Biochemist: The target is methylated-DNA--protein-cysteine methyltransferase from Bacteroidales, possibly just one domain: MIYNAYMQSPVGWIWLQATDTHLCRANQVATPGKVTERDGSSPVLRNAIVQLEEYFAGKRTGFDLPLQQDGTSFQQKVWSELLRIPYGTTITYAELASRSGNPKACRAAGSANGRNNIFIIVPCHRVIQSSGKTGGYAYGTDMKQFLLDLEKAVAAE

The starting minibinder is: DLNMALANAHRFLYAESMREGIPDEILEILHRVIFKFGAGIGPDEFTEEEIAVLRSDRIRRLLKKVARRLKEKGKTDAGEFIEELLEEVAALQ

Folding the sequences together gives this model.
Amino acid sequence: MIYNAYMQSPVGWIWLQATDTHLCRANQVATPGKVTERDGSSPVLRNAIVQLEEYFAGKRTGFDLPLQQDGTSFQQKVWSELLRIPYGTTITYAELASRSGNPKACRAAGSANGRNNIFIIVPCHRVIQSSGKTGGYAYGTDMKQFLLDLEKAVAAE
Amino acid sequence: DLNMALANAHRFLYAESMREGIPDEILEILHRVIFKFGAGIGPDEFTEEEIAVLRSDRIRRLLKKVARRLKEKGKTDAGEFIEELLEEVAALQ
Repeated sequence: MIYNAYMQSPVGWIWLQATDTHLCRANQVATPGKVTERDGSSPVLRNAIVQLEEYFAGKRTGFDLPLQQDGTSFQQKVWSELLRIPYGTTITYAELASRSGNPKACRAAGSANGRNNIFIIVPCHRVIQSSGKTGGYAYGTDMKQFLLDLEKAVAAE
Repeated sequence: DLNMALANAHRFLYAESMREGIPDEILEILHRVIFKFGAGIGPDEFTEEEIAVLRSDRIRRLLKKVARRLKEKGKTDAGEFIEELLEEVAALQ
């Protein structure tokens, strides 16, 4: 059974999707979709919403949620290594590739990172270019840069 | 650092808005105008809806509280940023 929820956040609307037992999706969307009364019965989605609210308020640095997303064995390894990146820190795509078992597969690790459907909770935003620069807009909707700045601000306390 | 000031402004606003039960559609507007203002887009370019929200007594009090909390936590640049937004909206009248 699939359940859906939408929540507001500093980075816009987040679409959450879960099975009876696992969170499968947390993505930014332009507008909230429709939900049913049955969607409101999901304890997985309710827990995910509470933890994301705490994250955006600067009161949570790690997540305790059952996660599931489909992918190749290499993708699964990449996503599991993302979960090991501490709050307020970053690694490069080359480091991600090395940790994921193939130090020569930097581009493939980047592709797997970009295919992550559980944003923030699986912290794909914590992987950056070797230059250290993200050429985002100083204005508006660059979610990755905002999440990094938020974590840095909280960690500096 | 402007990016740190914006991040602190947004997270304090988010936390205070949750405490006060600010509706999601209003919160969306508030985060949007803070991003616009940080990007150099002044209130003279905001929509009528955005201005109406910012002129509300409830929202003005909320933002003043957020600015005060930011300054109390040593985030003076973020607090001043919120105060400047409020001052520029007031100047439109």

Structural biologist: The structures and binding effects are all computed rather than measured, and may be mistaken.

Biochemist: What do the binder mutations R11G, Y14L and F35L do?

Structural biologist: In helix 1, Arg11 forms a salt bridge with target Glu157 and touches Leu150 and Val154, while Tyr14 lies against target Pro10, Glu53, Phe56 and Ala57. Phe35, in helix 2, meets target Phe146. Predicted binding is far weaker than for the starting design, which remains the current lead. No reliable binding arrangement emerges, plausibly because shrinking these side chains removes both charge pairing and buried surface.

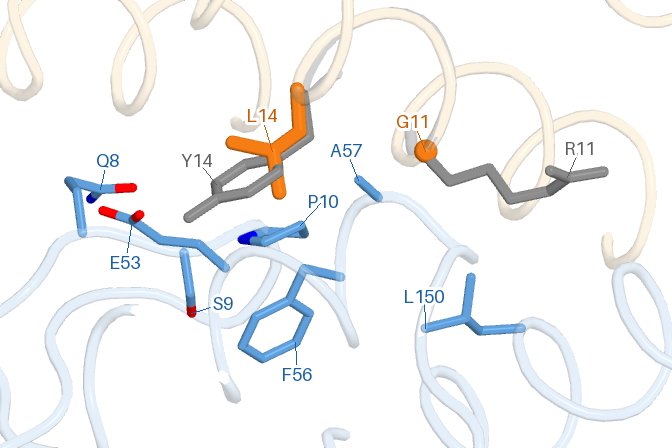
Y14L and R11G are overlaid on the earlier pose, with old side chains gray, new ones orange and target residues, including Pro10, Phe56 and Leu150, blue. The close-ups each come from a single predicted structure, whose polar contacts are dashed; some don't hold up in repeat predictions, and the text doesn't count them.

Biochemist: What about Y14H, A15V and H31L?

Structural biologist: Beside Tyr14, binder Ala15 touches target Ala57, and His31 in helix 2 rests on target Pro10. This mutant scores far below the current lead and cannot be placed with confidence. Histidine may fill tyrosine's space poorly, though the other mutations could contribute.

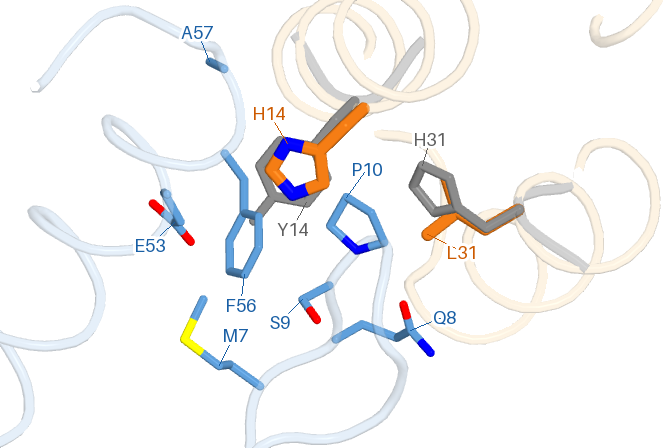
Y14H and H31L are overlaid on the earlier pose near target Pro10, Glu53 and Phe56.

Biochemist: And L27R with F35H?

Structural biologist: Both are in helix 2, where Leu27 grazes target Gln8 and Phe35 contacts target Phe146. Predicted binding is stronger, making this the current lead. Arg27 hydrogen-bonds to Gln8, while His35 bonds to the backbone of target Pro10 and touches Thr141 and Phe146. Polar side chains seem to satisfy partners the hydrophobic ones cannot, but either mutation could carry the gain.

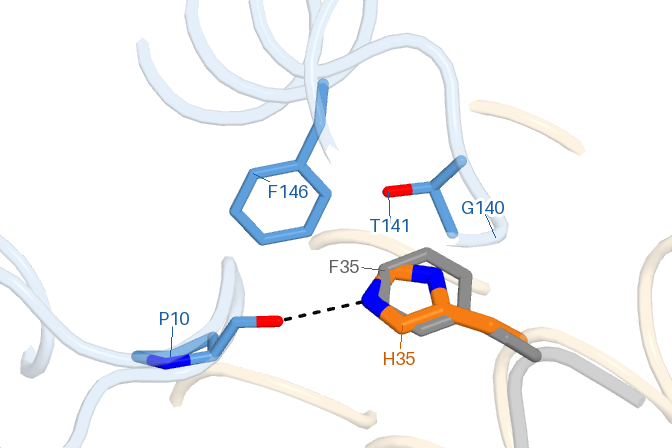
F35H is shown with target Pro10, Gly140, Thr141 and Phe146.

Biochemist: How do N3M and H10Y fare?

Structural biologist: In helix 1, Asn3 touches target Asp149 and His10 touches target Phe146. The pair is predicted to be very damaging. The complex is too uncertain to read contacts from; tyrosine might crowd Phe146, but that is a guess.

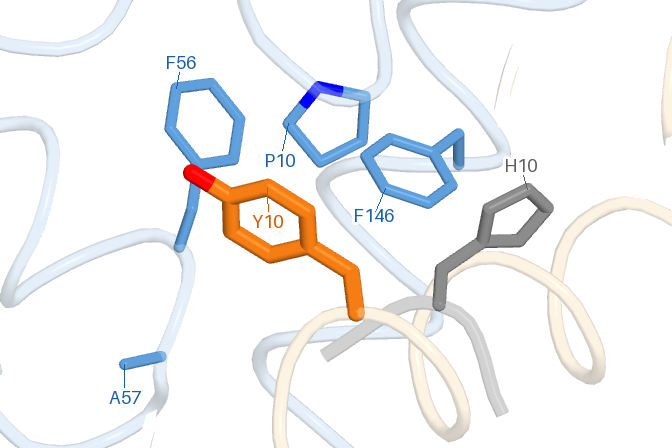
H10Y is shown with target Pro10, Phe56, Ala57 and Phe146.

Biochemist: What happens with N3R, A15W and H31W?

Structural biologist: Asn3 meets target Asp149, Ala15 now only brushes target Ala57, and His31 sits on target Pro10. The calculation disfavors this mutant. Arg3 gains a salt bridge to Asp149, Trp15 reaches target Lys59, and Trp31 spreads over target Gln8, Ser9 and Pro10. However, binder Asp24 loses target Gln8 and Trp13, so the added bulk may disturb the seating of helix 2.

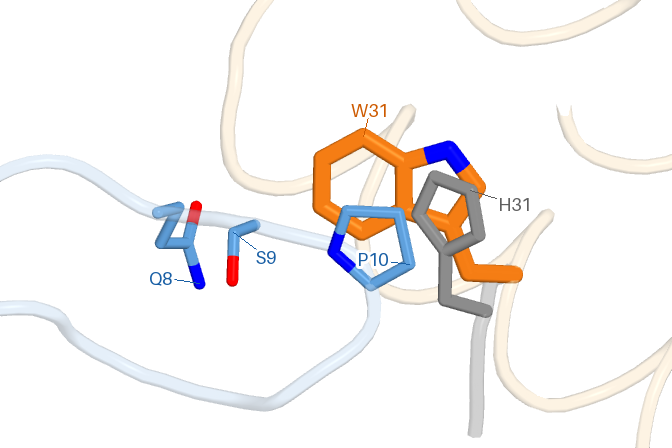
H31W is shown beside target Gln8, Ser9 and Pro10.

Biochemist: What about A7S and H10I?

Structural biologist: Ala7, in helix 1, nestles against target Asp149 and Leu150, and His10 against target Phe146. These mutations are expected to hurt badly. Ser7 keeps only Asp149, and although Ile10 adds target Pro10, binder Glu28 loses its hydrogen bond to target Trp13. A hydroxyl may suit the leucine surface poorly, or branched isoleucine may shift the fit.

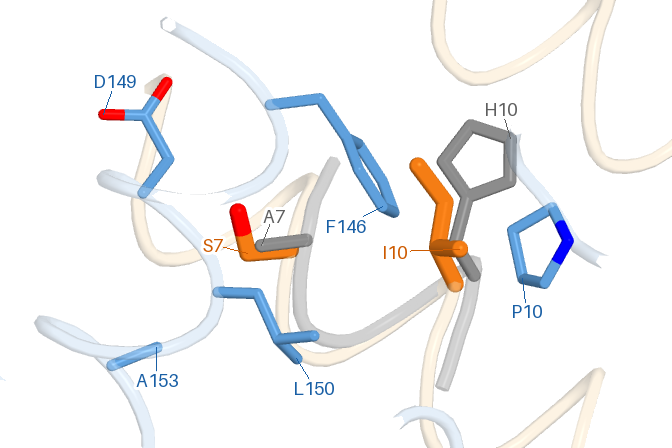
A7S and H10I appear with target Pro10, Phe146, Asp149 and Leu150.

Biochemist: And H31M with V33T?

Structural biologist: His31 touches target Pro10, while Val33, also in helix 2, has no consistent target partner. Predicted binding is much weaker. Met31 still meets Pro10 and Thr33 stays off the interface, but binder Arg27 loses its hydrogen bond to target Gln8, and binder His35 leaves target Phe146. Either mutation might subtly reposition the helix.

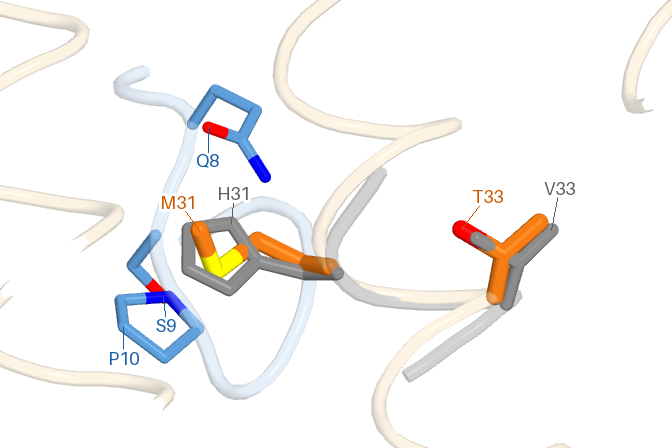
H31M and V33T appear with target Gln8, Ser9 and Pro10.

Biochemist: What comes of R11Y, A15M and H35D?

Structural biologist: Arg11 pairs with target Glu157 and lies along Ala57, Leu150 and Val154. Ala15 skims target Ala57, and His35 bonds to the target's Pro10 backbone. The mutant scores far below the current lead, with no dependable placement. Losing the salt bridge is a plausible cause, and aspartate normally cannot donate a hydrogen bond as histidine can.

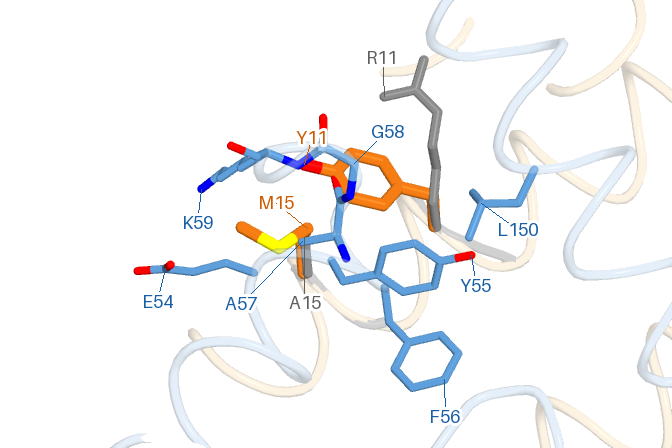
R11Y and A15M are overlaid on the earlier pose near target Ala57, Lys59 and Leu150.

Biochemist: How about R11E and R19Y?

Structural biologist: Arg11 has its salt bridge to target Glu157, whereas Arg19, further along helix 1, sits near the similarly charged target Lys59. The combination is strongly disfavored by the calculation, and its position on the target is unresolved. Glu11 would probably repel Glu157, outweighing any relief near Lys59.

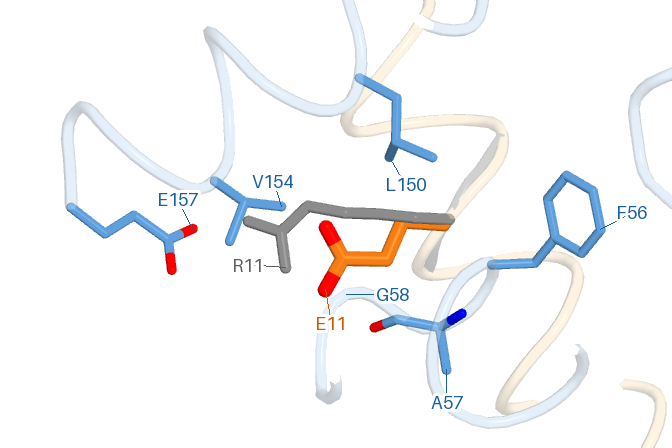
R11E is overlaid on the earlier pose near target Leu150, Val154 and Glu157.

Biochemist: What do M4F and R11T do?

Structural biologist: Met4, in helix 1, touches target Ala153, and Arg11 spans target Ala57, Leu150, Val154 and Glu157. Predicted binding is far weaker. Phe4 adds target Lys152, but Thr11 retains only Ala57. This suggests that arginine's length and charge both matter, consistent with the glycine, tyrosine and glutamate mutants, although none changes that position alone.

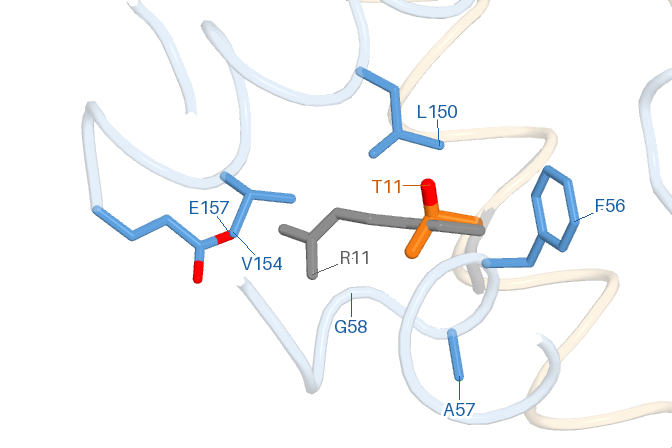
R11T is shown with target Ala57, Leu150, Val154 and Glu157.

Biochemist: And A7I with R27Y?

Structural biologist: Ala7 fits against target Asp149 and Leu150, and Arg27 hydrogen-bonds to target Gln8. Together the mutations are predicted to be highly damaging. Ile7 adds target Phe146, while Tyr27 touches Gln8 without the bond. Other contacts rearrange: binder His31 gains a bond to the target's Pro10 backbone, but binder Asn3, Met18 and Asp24 lose target Asp149, Glu53 and Gln8, respectively. Isoleucine may act as a wedge where alanine allows a close approach.

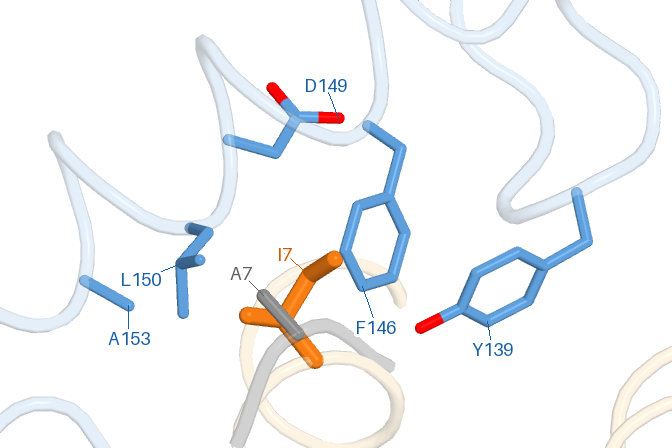
A7I is shown among target Phe146, Asp149, Leu150 and Ala153.

Biochemist: What about N3G and M4I?

Structural biologist: Asn3 contacts target Asp149, and Met4 contacts target Ala153. This mutant scores above the current lead and replaces it. Gly3 hardly reaches Asp149, but Ile4 now covers target Asp149, Lys152 and Ala153. Isoleucine may fit this target helix more snugly, perhaps with glycine making room, though their effects cannot be separated.

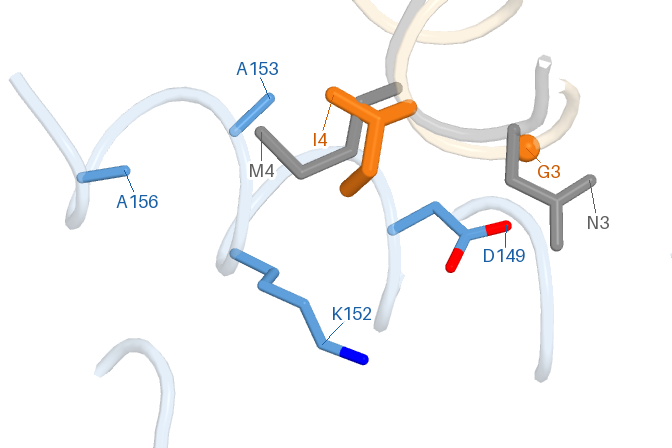
M4I and N3G appear with target Asp149, Lys152, Ala153 and Ala156.

Biochemist: How do L2K, M18L and D77E fare?

Structural biologist: Met18 leans on target Glu53, while Leu2 in helix 1 and Asp77 in helix 5 make no lasting target contact. The set is expected to help, and this becomes the current lead. Leu18 keeps Glu53, Lys2 and Glu77 remain uninvolved, and binder Tyr14 gains a hydrogen bond to the backbone of target Gln8. That bond may contribute, but the mutated residues' own contacts do not explain the gain.

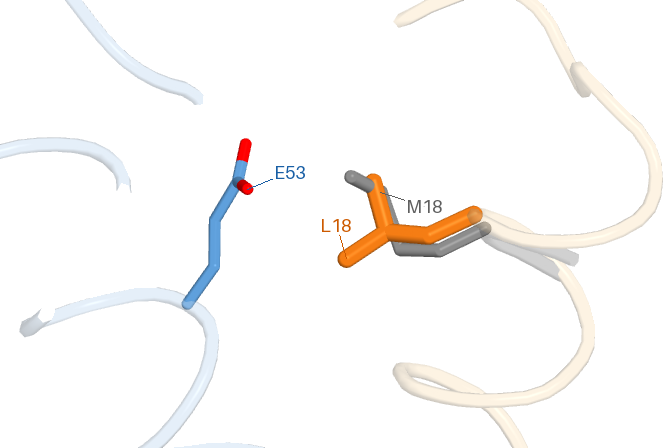
M18L is shown beside target Glu53.

Biochemist: What happens with H10A and H31F?

Structural biologist: His10 lies against target Phe146, and His31 against target Pro10. Predicted binding is about the same, so the current lead stays. Ala10 and Phe31 keep those partners. Binder Leu6 now reaches Phe146, perhaps offsetting the loss of the hydrogen bonds from binder Tyr14 and Arg27 to target Gln8. Neither histidine appears essential.

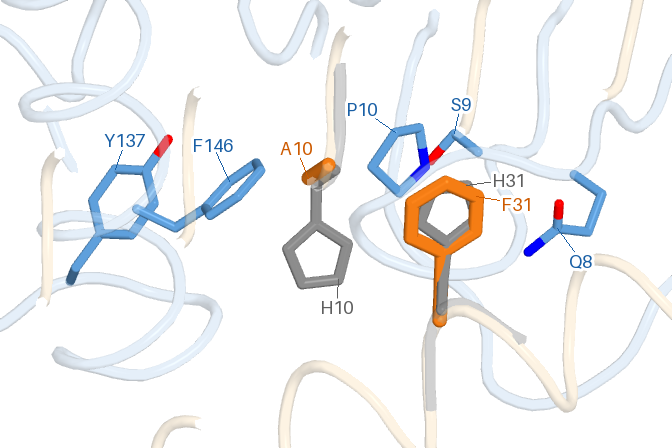
H31F and H10A appear with target Gln8, Pro10 and Phe146.

Biochemist: And L6A with R27K?

Structural biologist: In the current lead, Leu6 of helix 1 has no regular target partner, and Arg27 bonds to target Gln8. The pair is predicted to be tolerated, with no clear change, and is not carried forward. Ala6 stays clear of the target and Lys27 only grazes Gln8, suggesting that this hydrogen bond is dispensable.

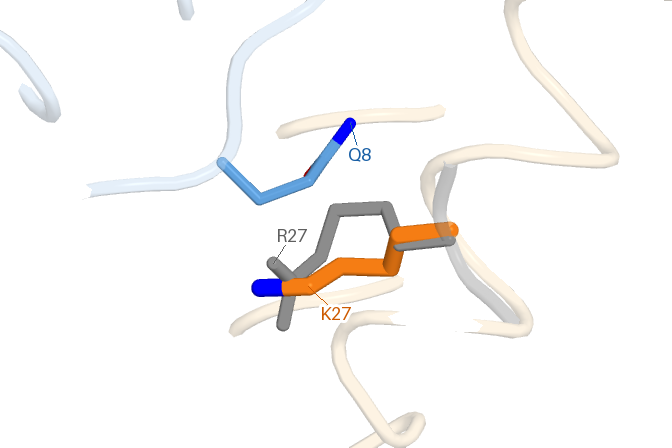
R27K is shown beside target Gln8.

Biochemist: What about E28Y and K75H?

Structural biologist: Glu28, in helix 2, touches target Gln8 and hydrogen-bonds to Trp13. Lys75, in a binder loop, forms a salt bridge with target Glu157. The mutant scores about level with the current lead, which is kept. Tyr28 lies across target Gln8, Gly12 and Trp13, His75 hydrogen-bonds to Glu157, and binder Tyr14 adds packing against Gln8. These interactions may roughly repay the lost Trp13 bond and salt bridge.

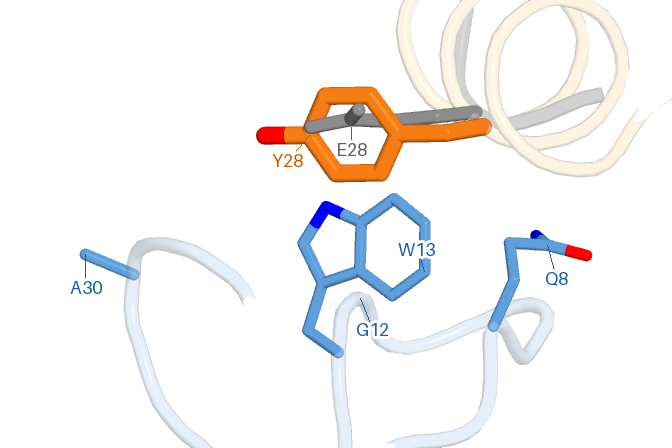
E28Y is shown with target Gln8, Gly12, Trp13 and Ala30.

Biochemist: Which design comes out best overall?

Structural biologist: The one carrying L27R, F35H, N3G, M4I, L2K, M18L and D77E. Its predicted binding is far stronger than the starting design's, and its interface is modelled with confidence.

Its sequence is: DKGIALANAHRFLYAESLREGIPDEIREILHRVIHKFGAGIGPDEFTEEEIAVLRSDRIRRLLKKVARRLKEKGKTEAGEFIEELLEEVAALQ

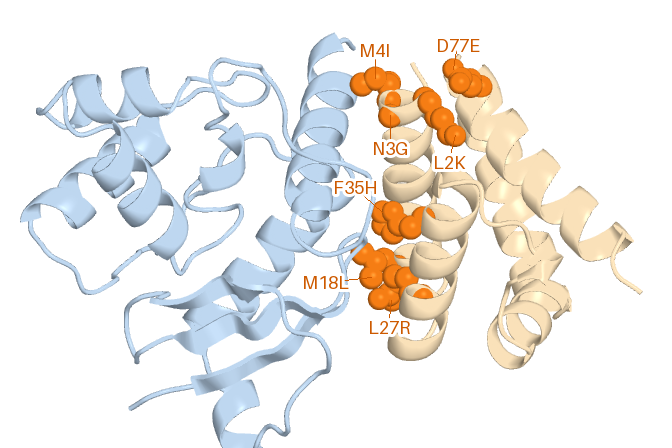
The whole final complex shows the target in pale blue and the binder in pale orange, with side chains that differ from the start as orange spheres.

Biochemist: So what does this target want from a binder?

Structural biologist: The mutations come in groups, so individual roles are inferences. On binder helix 1, the predictions favor a long, positive Arg11 that crosses target Leu150 and Val154 to reach Glu157, and an aromatic Tyr14 among target Pro10, Glu53 and Phe56. Around these, they favor a small Ala7, an aliphatic Ile4 against target Asp149, Lys152 and Ala153, and Leu18 beside target Glu53.

On helix 2, they favor a hydrogen-bonding His35 at the target's Pro10 backbone, with binder Asp24 and Glu28 covering target Gln8 and Trp13. There is some latitude: the binder accepts Ala10 with Phe31, Ala6 with Lys27, and Tyr28 with His75.

The predictions disfavor mutants that replace binder Arg11 or Tyr14, make position 7 larger or polar, or put tyrosine or isoleucine at position 10. They also argue against adding bulk merely to gain contacts, since the fit of both helices together appears to matter more.